Biochemist: The target is a Nitrospira protein containing a putative MazG NTP pyrophosphohydrolase catalytic core domain.

Target sequence: MDANELSVVRGLINEAGRWHRESIAAHERGDDVGFNHAQEMFLRFGERINEMLGMTPPNWDEVVRLSEELSSATPKSL

Starting antibody Fv, numbered sequentially along its heavy (HC) and light (LC) chains: VH: EVQLQQSGAELVKPGASVKLSCTSSGFTFTSKYVQWVKQRPEEGLEWIGRINTNNGNTKYDPKFQGKATITVDTSSNTAYLQLNSLTSEDTALYYCTRGKYYRFFVEDYWGQGTLVTVSA VL: DIQMTQSPASLSASVGETVTITCRASGNIGKLLSWFQQKQGKSPQLLVYSAYYLADGVPSRFSGSGSGTQYSLKINSLQPEDFGTYYCQHLSGSLPTFGGGTKLEIK

Folding the sequences together gives this model.
């Protein structure tokens, strides 16, 4: 995986993580429409991540784990 | 390995209450939801409700509001289902389940079930 | 309130056959649908989640399909261990509802 592909995957992982957390938040506040939308978005980004990482069969636990690891990491210097 | 161990069978009289237990092992209890499912032979599977083991927040199917109460004791990794004002309609097998993060609330682990028999 | 209609209620088939079980929702559930297998005397087990994805350890002869309100579980080349009862479940609005079940029996 080259540097450009790695950058794309990291962006997808960030987006998947954001929508996963939003689905939880929407559920906790009773927002059914928001929950359904967030789950759809998580699925779309997660499908791309599984494809790009060559995870066969799809590994959704790993998608969530990567998103949590990435969100807790210290940002790199420019 | 994740395991859900449920309490033993219950034989109770109409009008009584019962409290079923579900003990988790293999993972940190506080990072998961625990759910309960009822099964009567002729009725199939019915989702009762869930508890967020981190903050104690619950959600119930409206049919079980007032009938069921779900609680958790994080120190023992145990969730509970209390059923009140028992009738013959409450005779069923009751499962506890656990969902994972990725499809939030999908029941990917199931306990062995606890049979509750309500008999006069 | 989204209702699930599962069909057929029962199905007889021989080992080696291919069968399809369907679930229809009364409204769009956005692929938030799971399939479970329950063998007699056992707890239910997850087979498929998000309409398409196999749970860990589920053989590739199982496949899910569908979108909107119509979903199917296909079992290719039935094995003796596949006989039992199958349930669909939607998760739309984070309030799960199960279908009525399909009992798959050996012919």
């Amino acid at each position: 995986m080259d540097a450009n592909e790695l950058s794309v995957v990291r962006g997808l992982i960030n987006e998947a993580g954001r929508w996963h957390r939003e689905s939880i938040a929407a559920h906790e506040r009773g927002d059914d429409v928001g929950f359904n939308h967030a789950q759809e978005m998580f699925l779309r980004f997660g499908e791309r991540i599984n494809e790009m990482l060559g995870m066969t069969p799809p590994n959704w636990d790993e998608v969530v784990r990567l998103s949590e690891e990435l969100s807790s990491a210290t940002p790199k210097s420019l | 390995e994740v395991q859900l161990q449920q309490s033993g069978a219950e034989l109770v009289k109409p009008g009584a209450s019962v409290k079923l237990s579900c003990t988790s092992s293999g993972f940190t209890f506080t990072s998961k939801y625990v759910q309960w499912v009822k099964q009567r032979p002729e009725e199939g599977l019915e989702w009762i409700g869930r508890i967020n083991t981190n903050n104690g927040n619950t959600k119930y199917d409206p049919k079980f509001q007032g009938k069921a109460t779900i609680t958790v004791d994080t120190s023992s990794n145990t969730a509970y289902l209390q059923l009140n004002s028992l009738t013959s309609e409450d005779t069923a097998l009751y499962y506890c389940t656990r969902g994972k993060y990725y499809r939030f609330f999908v029941e990917d682990y199931w306990g062995q079930g606890t049979l509750v028999t309500v008999s006069a | 309130d989204i209702q699930m209609t599962q069909s057929p209620a029962s199905l007889s088939a021989s080992v080696g056959e291919t069968v399809t079980i369907t679930c229809r929702a009364s409204g769009n559930i956005g692929k938030l649908l799971s399939w479970f297998q329950q063998k007699q005397g056992k707890s239910p087990q997850l087979l498929v989640y998000s309409a398409y994805y196999l749970a860990d350890g589920v053989p590739s002869r199982f496949s899910g399909s569908g979108s909107g309100t119509q979903y199917s579980l296909k079992i290719n080349s039935l094995q003796p261990e596949d006989f039992g009862t199958y349930y669909c479940q939607h998760l739309s609005g984070s309030l799960p509802t199960f279908g009525g079940g399909t009992k798959l029996e050996i012919k």

Structural biologist: Every structure and outcome here is computed, not measured in an assay.

Biochemist: What does HC Arg50 to Glu do?

Structural biologist: This CDR-H2 arginine rests against target His27. The edit is predicted to improve binding and is kept. Glutamate hydrogen-bonds to His27, so an acceptor probably suits that ring better than a cation.

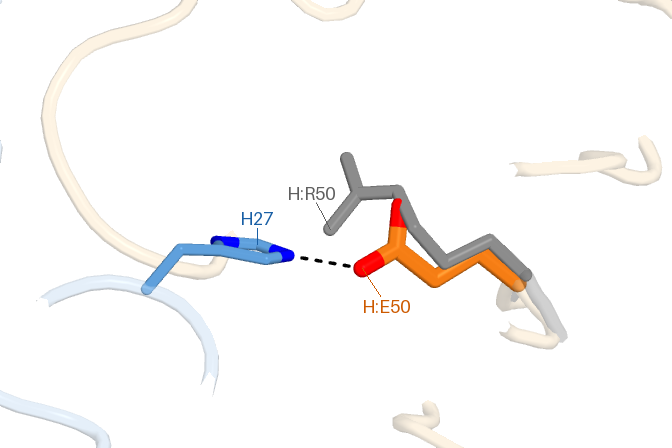
HC Arg50 to Glu beside target His27, with the old side chain gray, the new one orange and target residues blue. Each close-up shows one of several predicted models, with close polar atoms joined by dashes; only those that persist from model to model count as bonds in the text.

Biochemist: And HC Tyr33 to Asn with HC Phe105 to Tyr?

Structural biologist: HC Tyr33 touches target His27 and hydrogen-bonds to Glu28; HC Phe105 meets target His27 and Phe35. Computed binding goes down, so the running best stands. Neither replacement holds a steady contact, and either loss could be responsible.

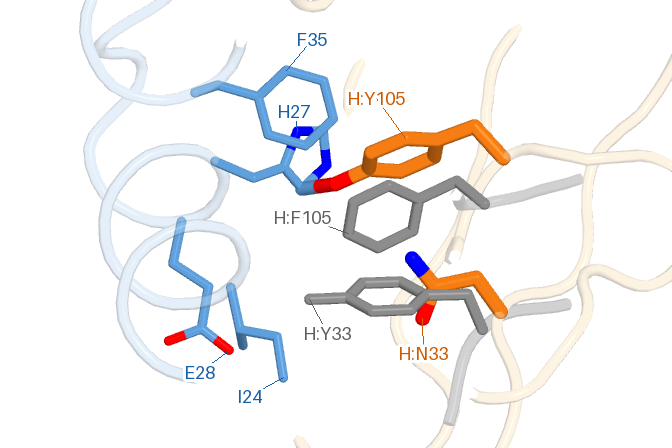
HC Tyr33 to Asn and Phe105 to Tyr, near target His27, Glu28 and Phe35.

Biochemist: What about HC Phe105 to Leu with HC Glu107 to Met?

Structural biologist: In CDR-H3, the phenylalanine contacts target His27 and Phe35, while the glutamate has no steady partner. Predicted binding is stronger, and both edits carry forward. Leucine keeps both contacts, methionine makes none, and HC Glu50 settles against target His27. An aliphatic side chain apparently suffices, but the credit can't be divided.

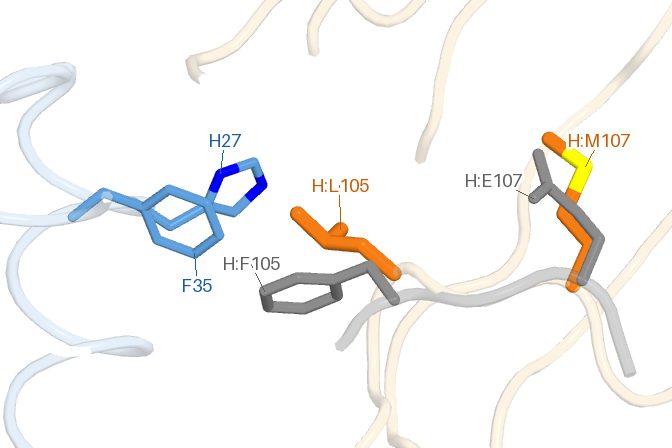
HC Phe105 to Leu and Glu107 to Met, with target His27 and Phe35.

Biochemist: HC Phe27 to Leu with HC Asn52 to Gln?

Structural biologist: Only the asparagine engages the target, hydrogen-bonding to Glu28. Predicted binding is about unchanged, and neither edit is kept. Glutamine preserves that bond, presumably through its similar amide, though HC Asn57 loses its own to target Glu28.

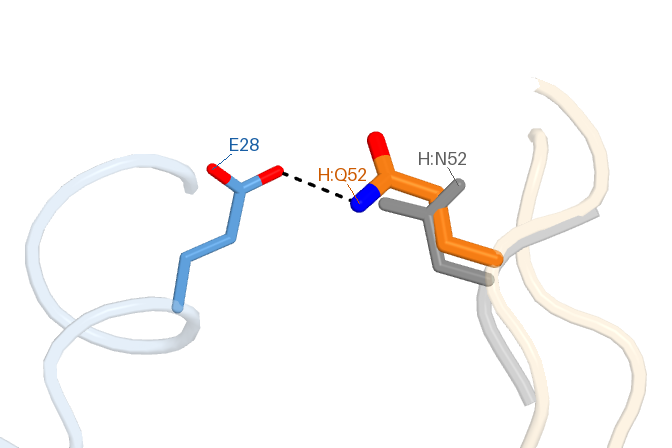
HC Asn52 to Gln beside target Glu28.

Biochemist: How about LC Tyr49 to Trp with LC Tyr53 to His?

Structural biologist: Both tyrosines lie against target Trp60. The first hydrogen-bonds to it; the second bonds to target Glu47 and touches Pro58. The candidate comes out level in the prediction and is set aside. Both new rings retain only the Trp60 packing, suggesting that it matters more than the bonds.

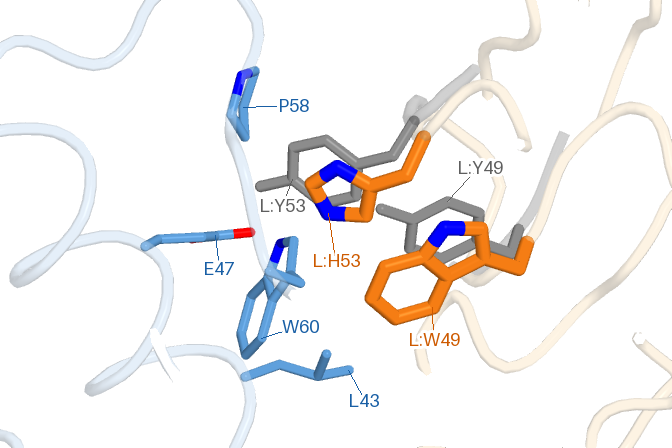
LC Tyr49 to Trp and Tyr53 to His, near target Glu47, Pro58 and Trp60.

Biochemist: In CDR-H3, HC Tyr101 to Val with HC Arg103 to Asn?

Structural biologist: The tyrosine touches target His20 and Val64, its backbone bonding to His20; the arginine grazes target Trp60. Computed binding goes up, making this the running best. Asparagine hydrogen-bonds to target Gln39, valine adds a backbone bond to Asp61, and HC Tyr102 gains backbone bonds to both. Smaller side chains may seat the loop better, although HC Lys100 loses its salt bridge to target Asp61.

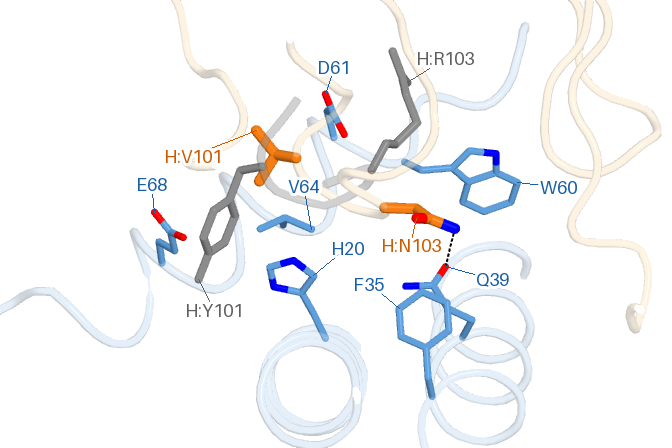
HC Tyr101 to Val and Arg103 to Asn, near target His20, Gln39, Asp61 and Val64.

Biochemist: HC Asn103 to Pro with LC Leu32 to Ile?

Structural biologist: The asparagine bonds to target Gln39; the leucine touches Asn36 and Gln39. Predicted binding is far weaker, so both are dropped. Proline cannot donate a hydrogen bond and hardly reaches Gln39, while isoleucine loses Asn36. Either could contribute.

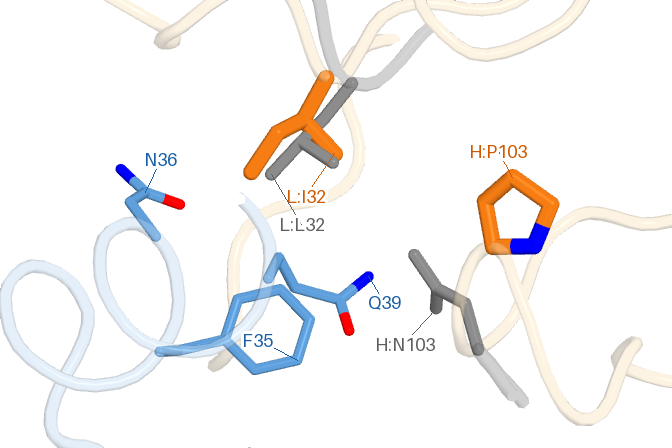
HC Asn103 to Pro and LC Leu32 to Ile, near target Asn36 and Gln39.

Biochemist: What happens with HC Tyr102 to Asp and HC Phe104 to His?

Structural biologist: The tyrosine's side chain meets target Phe42 and Trp60, the phenylalanine's Ile24, His27 and Phe35. This candidate falls far behind in the prediction and is discarded. Aspartate sits near target Asp61, probably repelling it, and histidine loses Phe35.

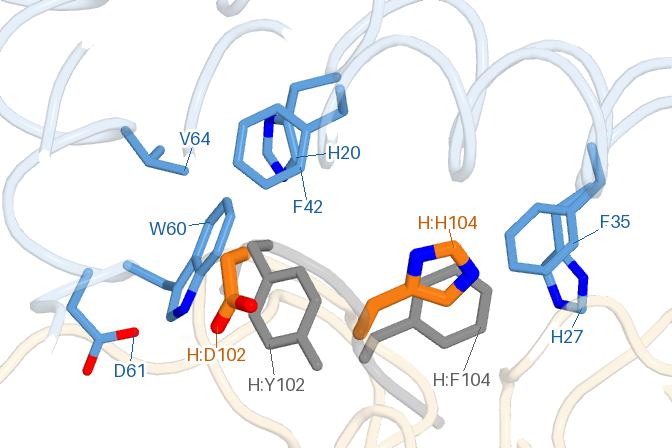
HC Tyr102 to Asp and Phe104 to His, near target Phe35, Phe42, Trp60 and Asp61.

Biochemist: LC Ser94 to Tyr?

Structural biologist: This CDR-L3 serine hydrogen-bonds to target Asp32 through backbone and side chain. Computed binding holds about steady, and serine stays. Tyrosine leans on Asp32 instead, perhaps offsetting the lost bonds.

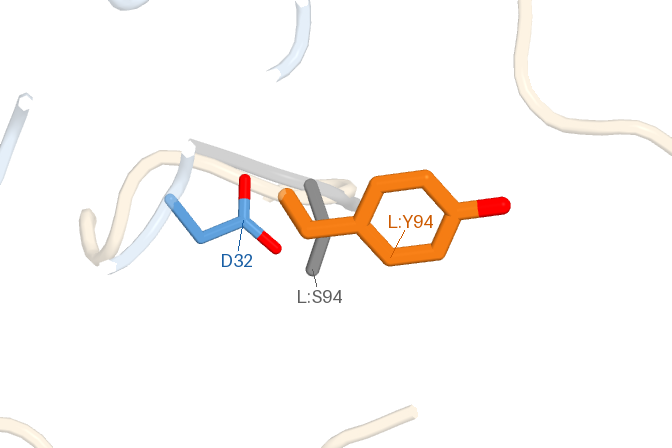
LC Ser94 to Tyr beside target Asp32.

Biochemist: And LC Tyr49 to His?

Structural biologist: This framework tyrosine lies against target Trp60. The edit is predicted to impair binding and isn't kept. Histidine only brushes Trp60; since tryptophan maintained the contact, a large ring seems useful.

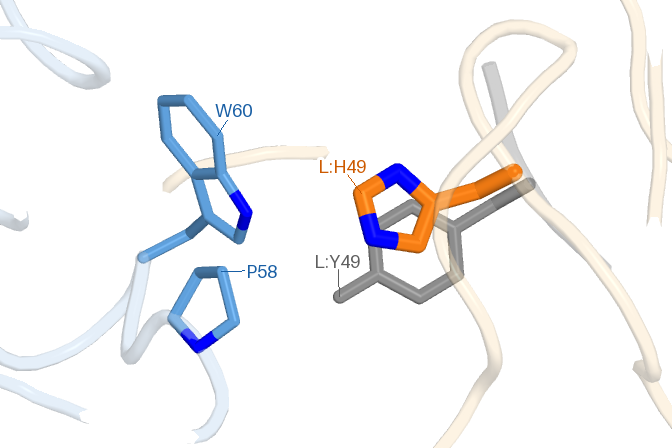
LC Tyr49 to His near target Pro58 and Trp60.

Biochemist: HC Lys59 to Glu with LC Ser92 to Tyr?

Structural biologist: The lysine rests on target His27, and the serine skims Asn36. Computed binding drops sharply, so neither edit survives. Tyrosine gains a hydrogen bond to Asn36, but glutamate loses His27 and may be unwelcome near the target's acidic Glu28 and Asp32.

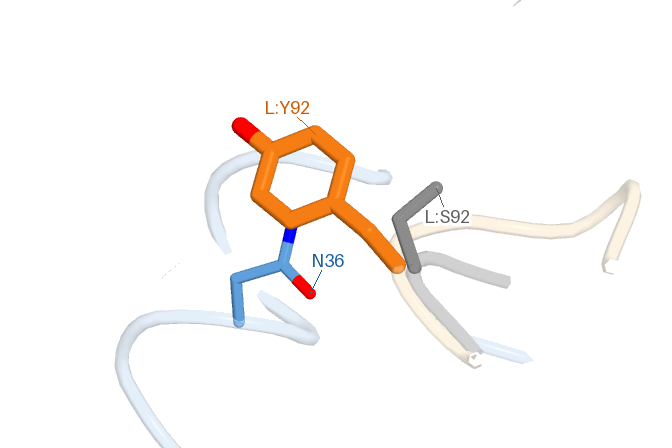
LC Ser92 to Tyr beside target Asn36.

Biochemist: What of HC Tyr102 to Ile with LC Leu91 to Met?

Structural biologist: The tyrosine contacts target Phe42 and Trp60, with backbone bonds to Gln39 and Asp61; the leucine grazes Phe35. Predicted binding is much weaker, and the running best stands. Methionine still grazes Phe35. Isoleucine keeps the packing, but both backbone bonds go, as do bonds from HC Val101 and Asn103, suggesting a shifted loop.

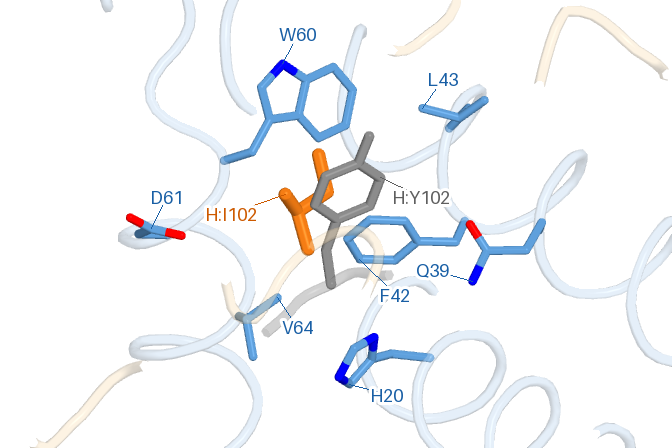
HC Tyr102 to Ile near target Gln39, Phe42, Trp60 and Asp61.

Biochemist: HC Phe29 to Pro with LC Tyr49 to Arg?

Structural biologist: The CDR-H1 phenylalanine spans target Asp61, Val64, Arg65 and Glu68; the tyrosine meets Trp60. The pair comes out behind in the prediction and is dropped. Neither replacement makes steady contact, so lost aromatic packing is a plausible cause.

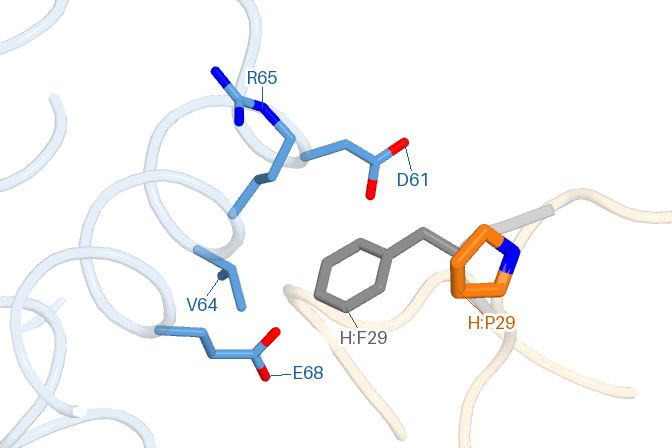
HC Phe29 to Pro with target Asp61, Val64, Arg65 and Glu68.

Biochemist: HC Asn103 to His?

Structural biologist: The asparagine hydrogen-bonds to target Gln39. Computed binding goes down, so asparagine stays. Histidine merely skims target Trp60 and Asp61, and HC Tyr102 also loses its Gln39 bond. The small amide apparently fits best.

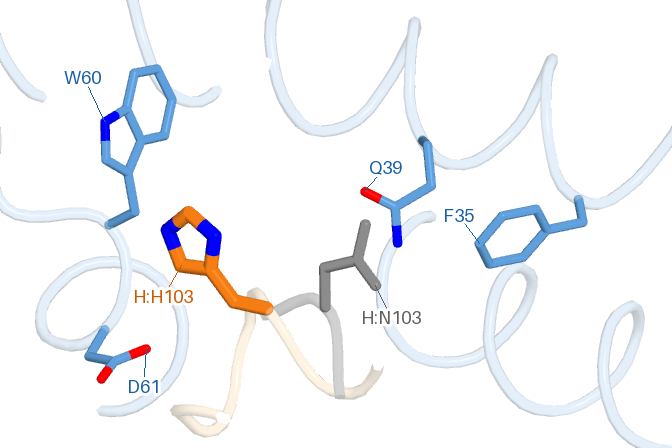
HC Asn103 to His near target Gln39, Trp60 and Asp61.

Biochemist: How does HC Phe104 to Ile fare?

Structural biologist: The ring contacts target Ile24, His27 and Phe35. Predicted binding is weaker, and the edit is rejected. Isoleucine misses Phe35, suggesting that reach matters alongside hydrophobicity.

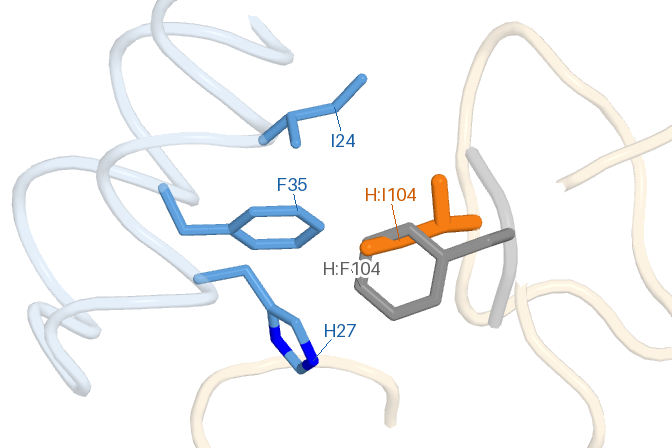
HC Phe104 to Ile near target Ile24, His27 and Phe35.

Biochemist: HC Phe29 to Tyr with HC Lys100 to Pro?

Structural biologist: The phenylalanine lies along the target helix from Asp61 to Glu68; the lysine brushes Asp61. Together the edits are predicted to impair binding greatly, and both are dropped. Tyrosine keeps only target Arg65, and HC Tyr102 loses its bond to target Gln39, perhaps because proline distorts CDR-H3.

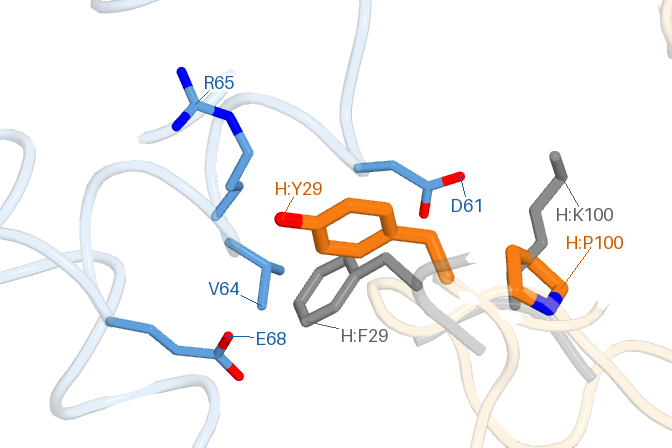
HC Phe29 to Tyr and Lys100 to Pro, near target Asp61, Val64, Arg65 and Glu68.

Biochemist: And HC Phe29 to Trp with HC Phe104 to Gly?

Structural biologist: The first ring covers that same helix, the second target Ile24, His27 and Phe35. Computed binding falls, leaving the running best in place. Tryptophan finds no steady contact, and glycine trades packing for a backbone bond to target Gln39, probably too little compensation.

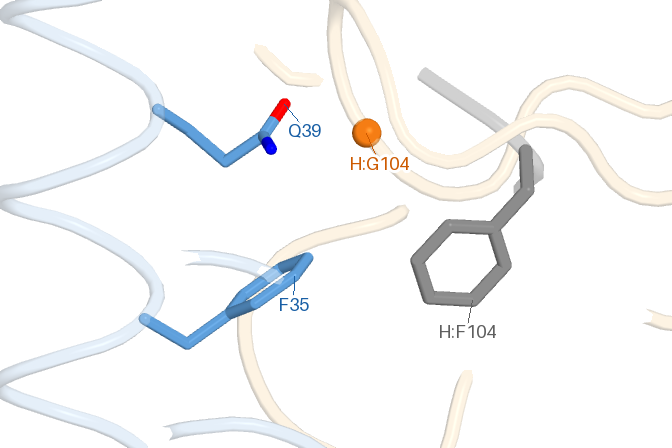
HC Phe104 to Gly near target Phe35 and Gln39, with the old binder overlaid on the new pose.

Biochemist: HC Asn52 to His with HC Lys59 to Gln?

Structural biologist: The asparagine bonds to target Glu28, and the lysine touches His27. The candidate comes out far behind in the prediction and isn't kept. Both replacements scarcely reach those partners, which likely loosens CDR-H2's hold.

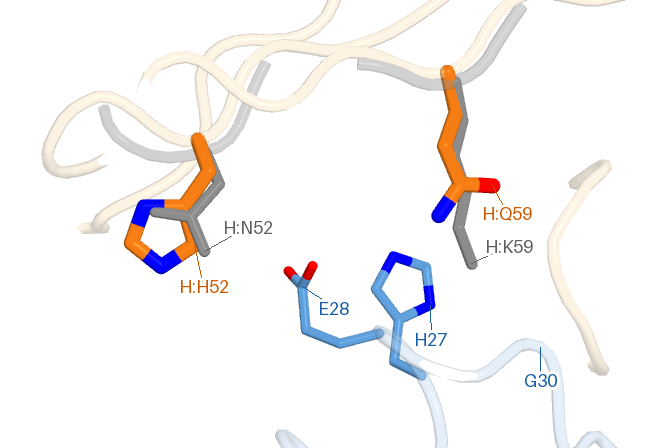
HC Asn52 to His and Lys59 to Gln, near target His27 and Glu28.

Biochemist: Which design is best overall?

Structural biologist: The one carrying HC Arg50 to Glu, Tyr101 to Val, Arg103 to Asn, Phe105 to Leu and Glu107 to Met. Its predicted binding is far stronger than the starting antibody's, with a confidently modelled interface.

Its sequence: VH: EVQLQQSGAELVKPGASVKLSCTSSGFTFTSKYVQWVKQRPEEGLEWIGEINTNNGNTKYDPKFQGKATITVDTSSNTAYLQLNSLTSEDTALYYCTRGKVYNFLVMDYWGQGTLVTVSA VL: DIQMTQSPASLSASVGETVTITCRASGNIGKLLSWFQQKQGKSPQLLVYSAYYLADGVPSRFSGSGSGTQYSLKINSLQPEDFGTYYCQHLSGSLPTFGGGTKLEIK

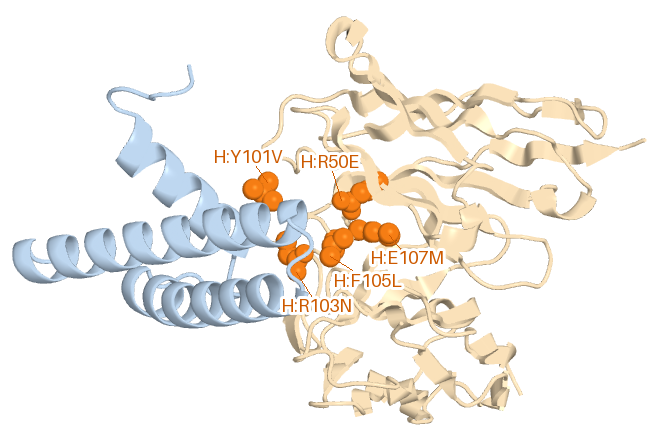
The final complex, with the target pale blue, the binder pale orange and changed side chains as orange spheres.

Biochemist: So what does this target want from a binder?

Structural biologist: Around target His27 and Glu28, the predictions favor polar partners: glutamate at HC 50, alongside HC Tyr33, Asn52, Asn57 and Lys59. They favor compact HC Val101 and Asn103, in a loop that hydrogen-bonds to target His20, Gln39 and Asp61.

They also favor well-fitted hydrophobic cover: HC Phe104 and Leu105 on target Phe35, HC Tyr102 on target Phe42 and Trp60, a large ring at LC 49 on target Trp60, and HC Phe29 along the helix bearing target Val64.

Single edits argue against histidine at HC 103 or LC 49, and isoleucine at HC 104. Paired edits, with less certain blame, argue against acids at HC 59 or 102, proline at HC 100 or 103, and replacing HC Phe29, Tyr33, Lys59 or Tyr102.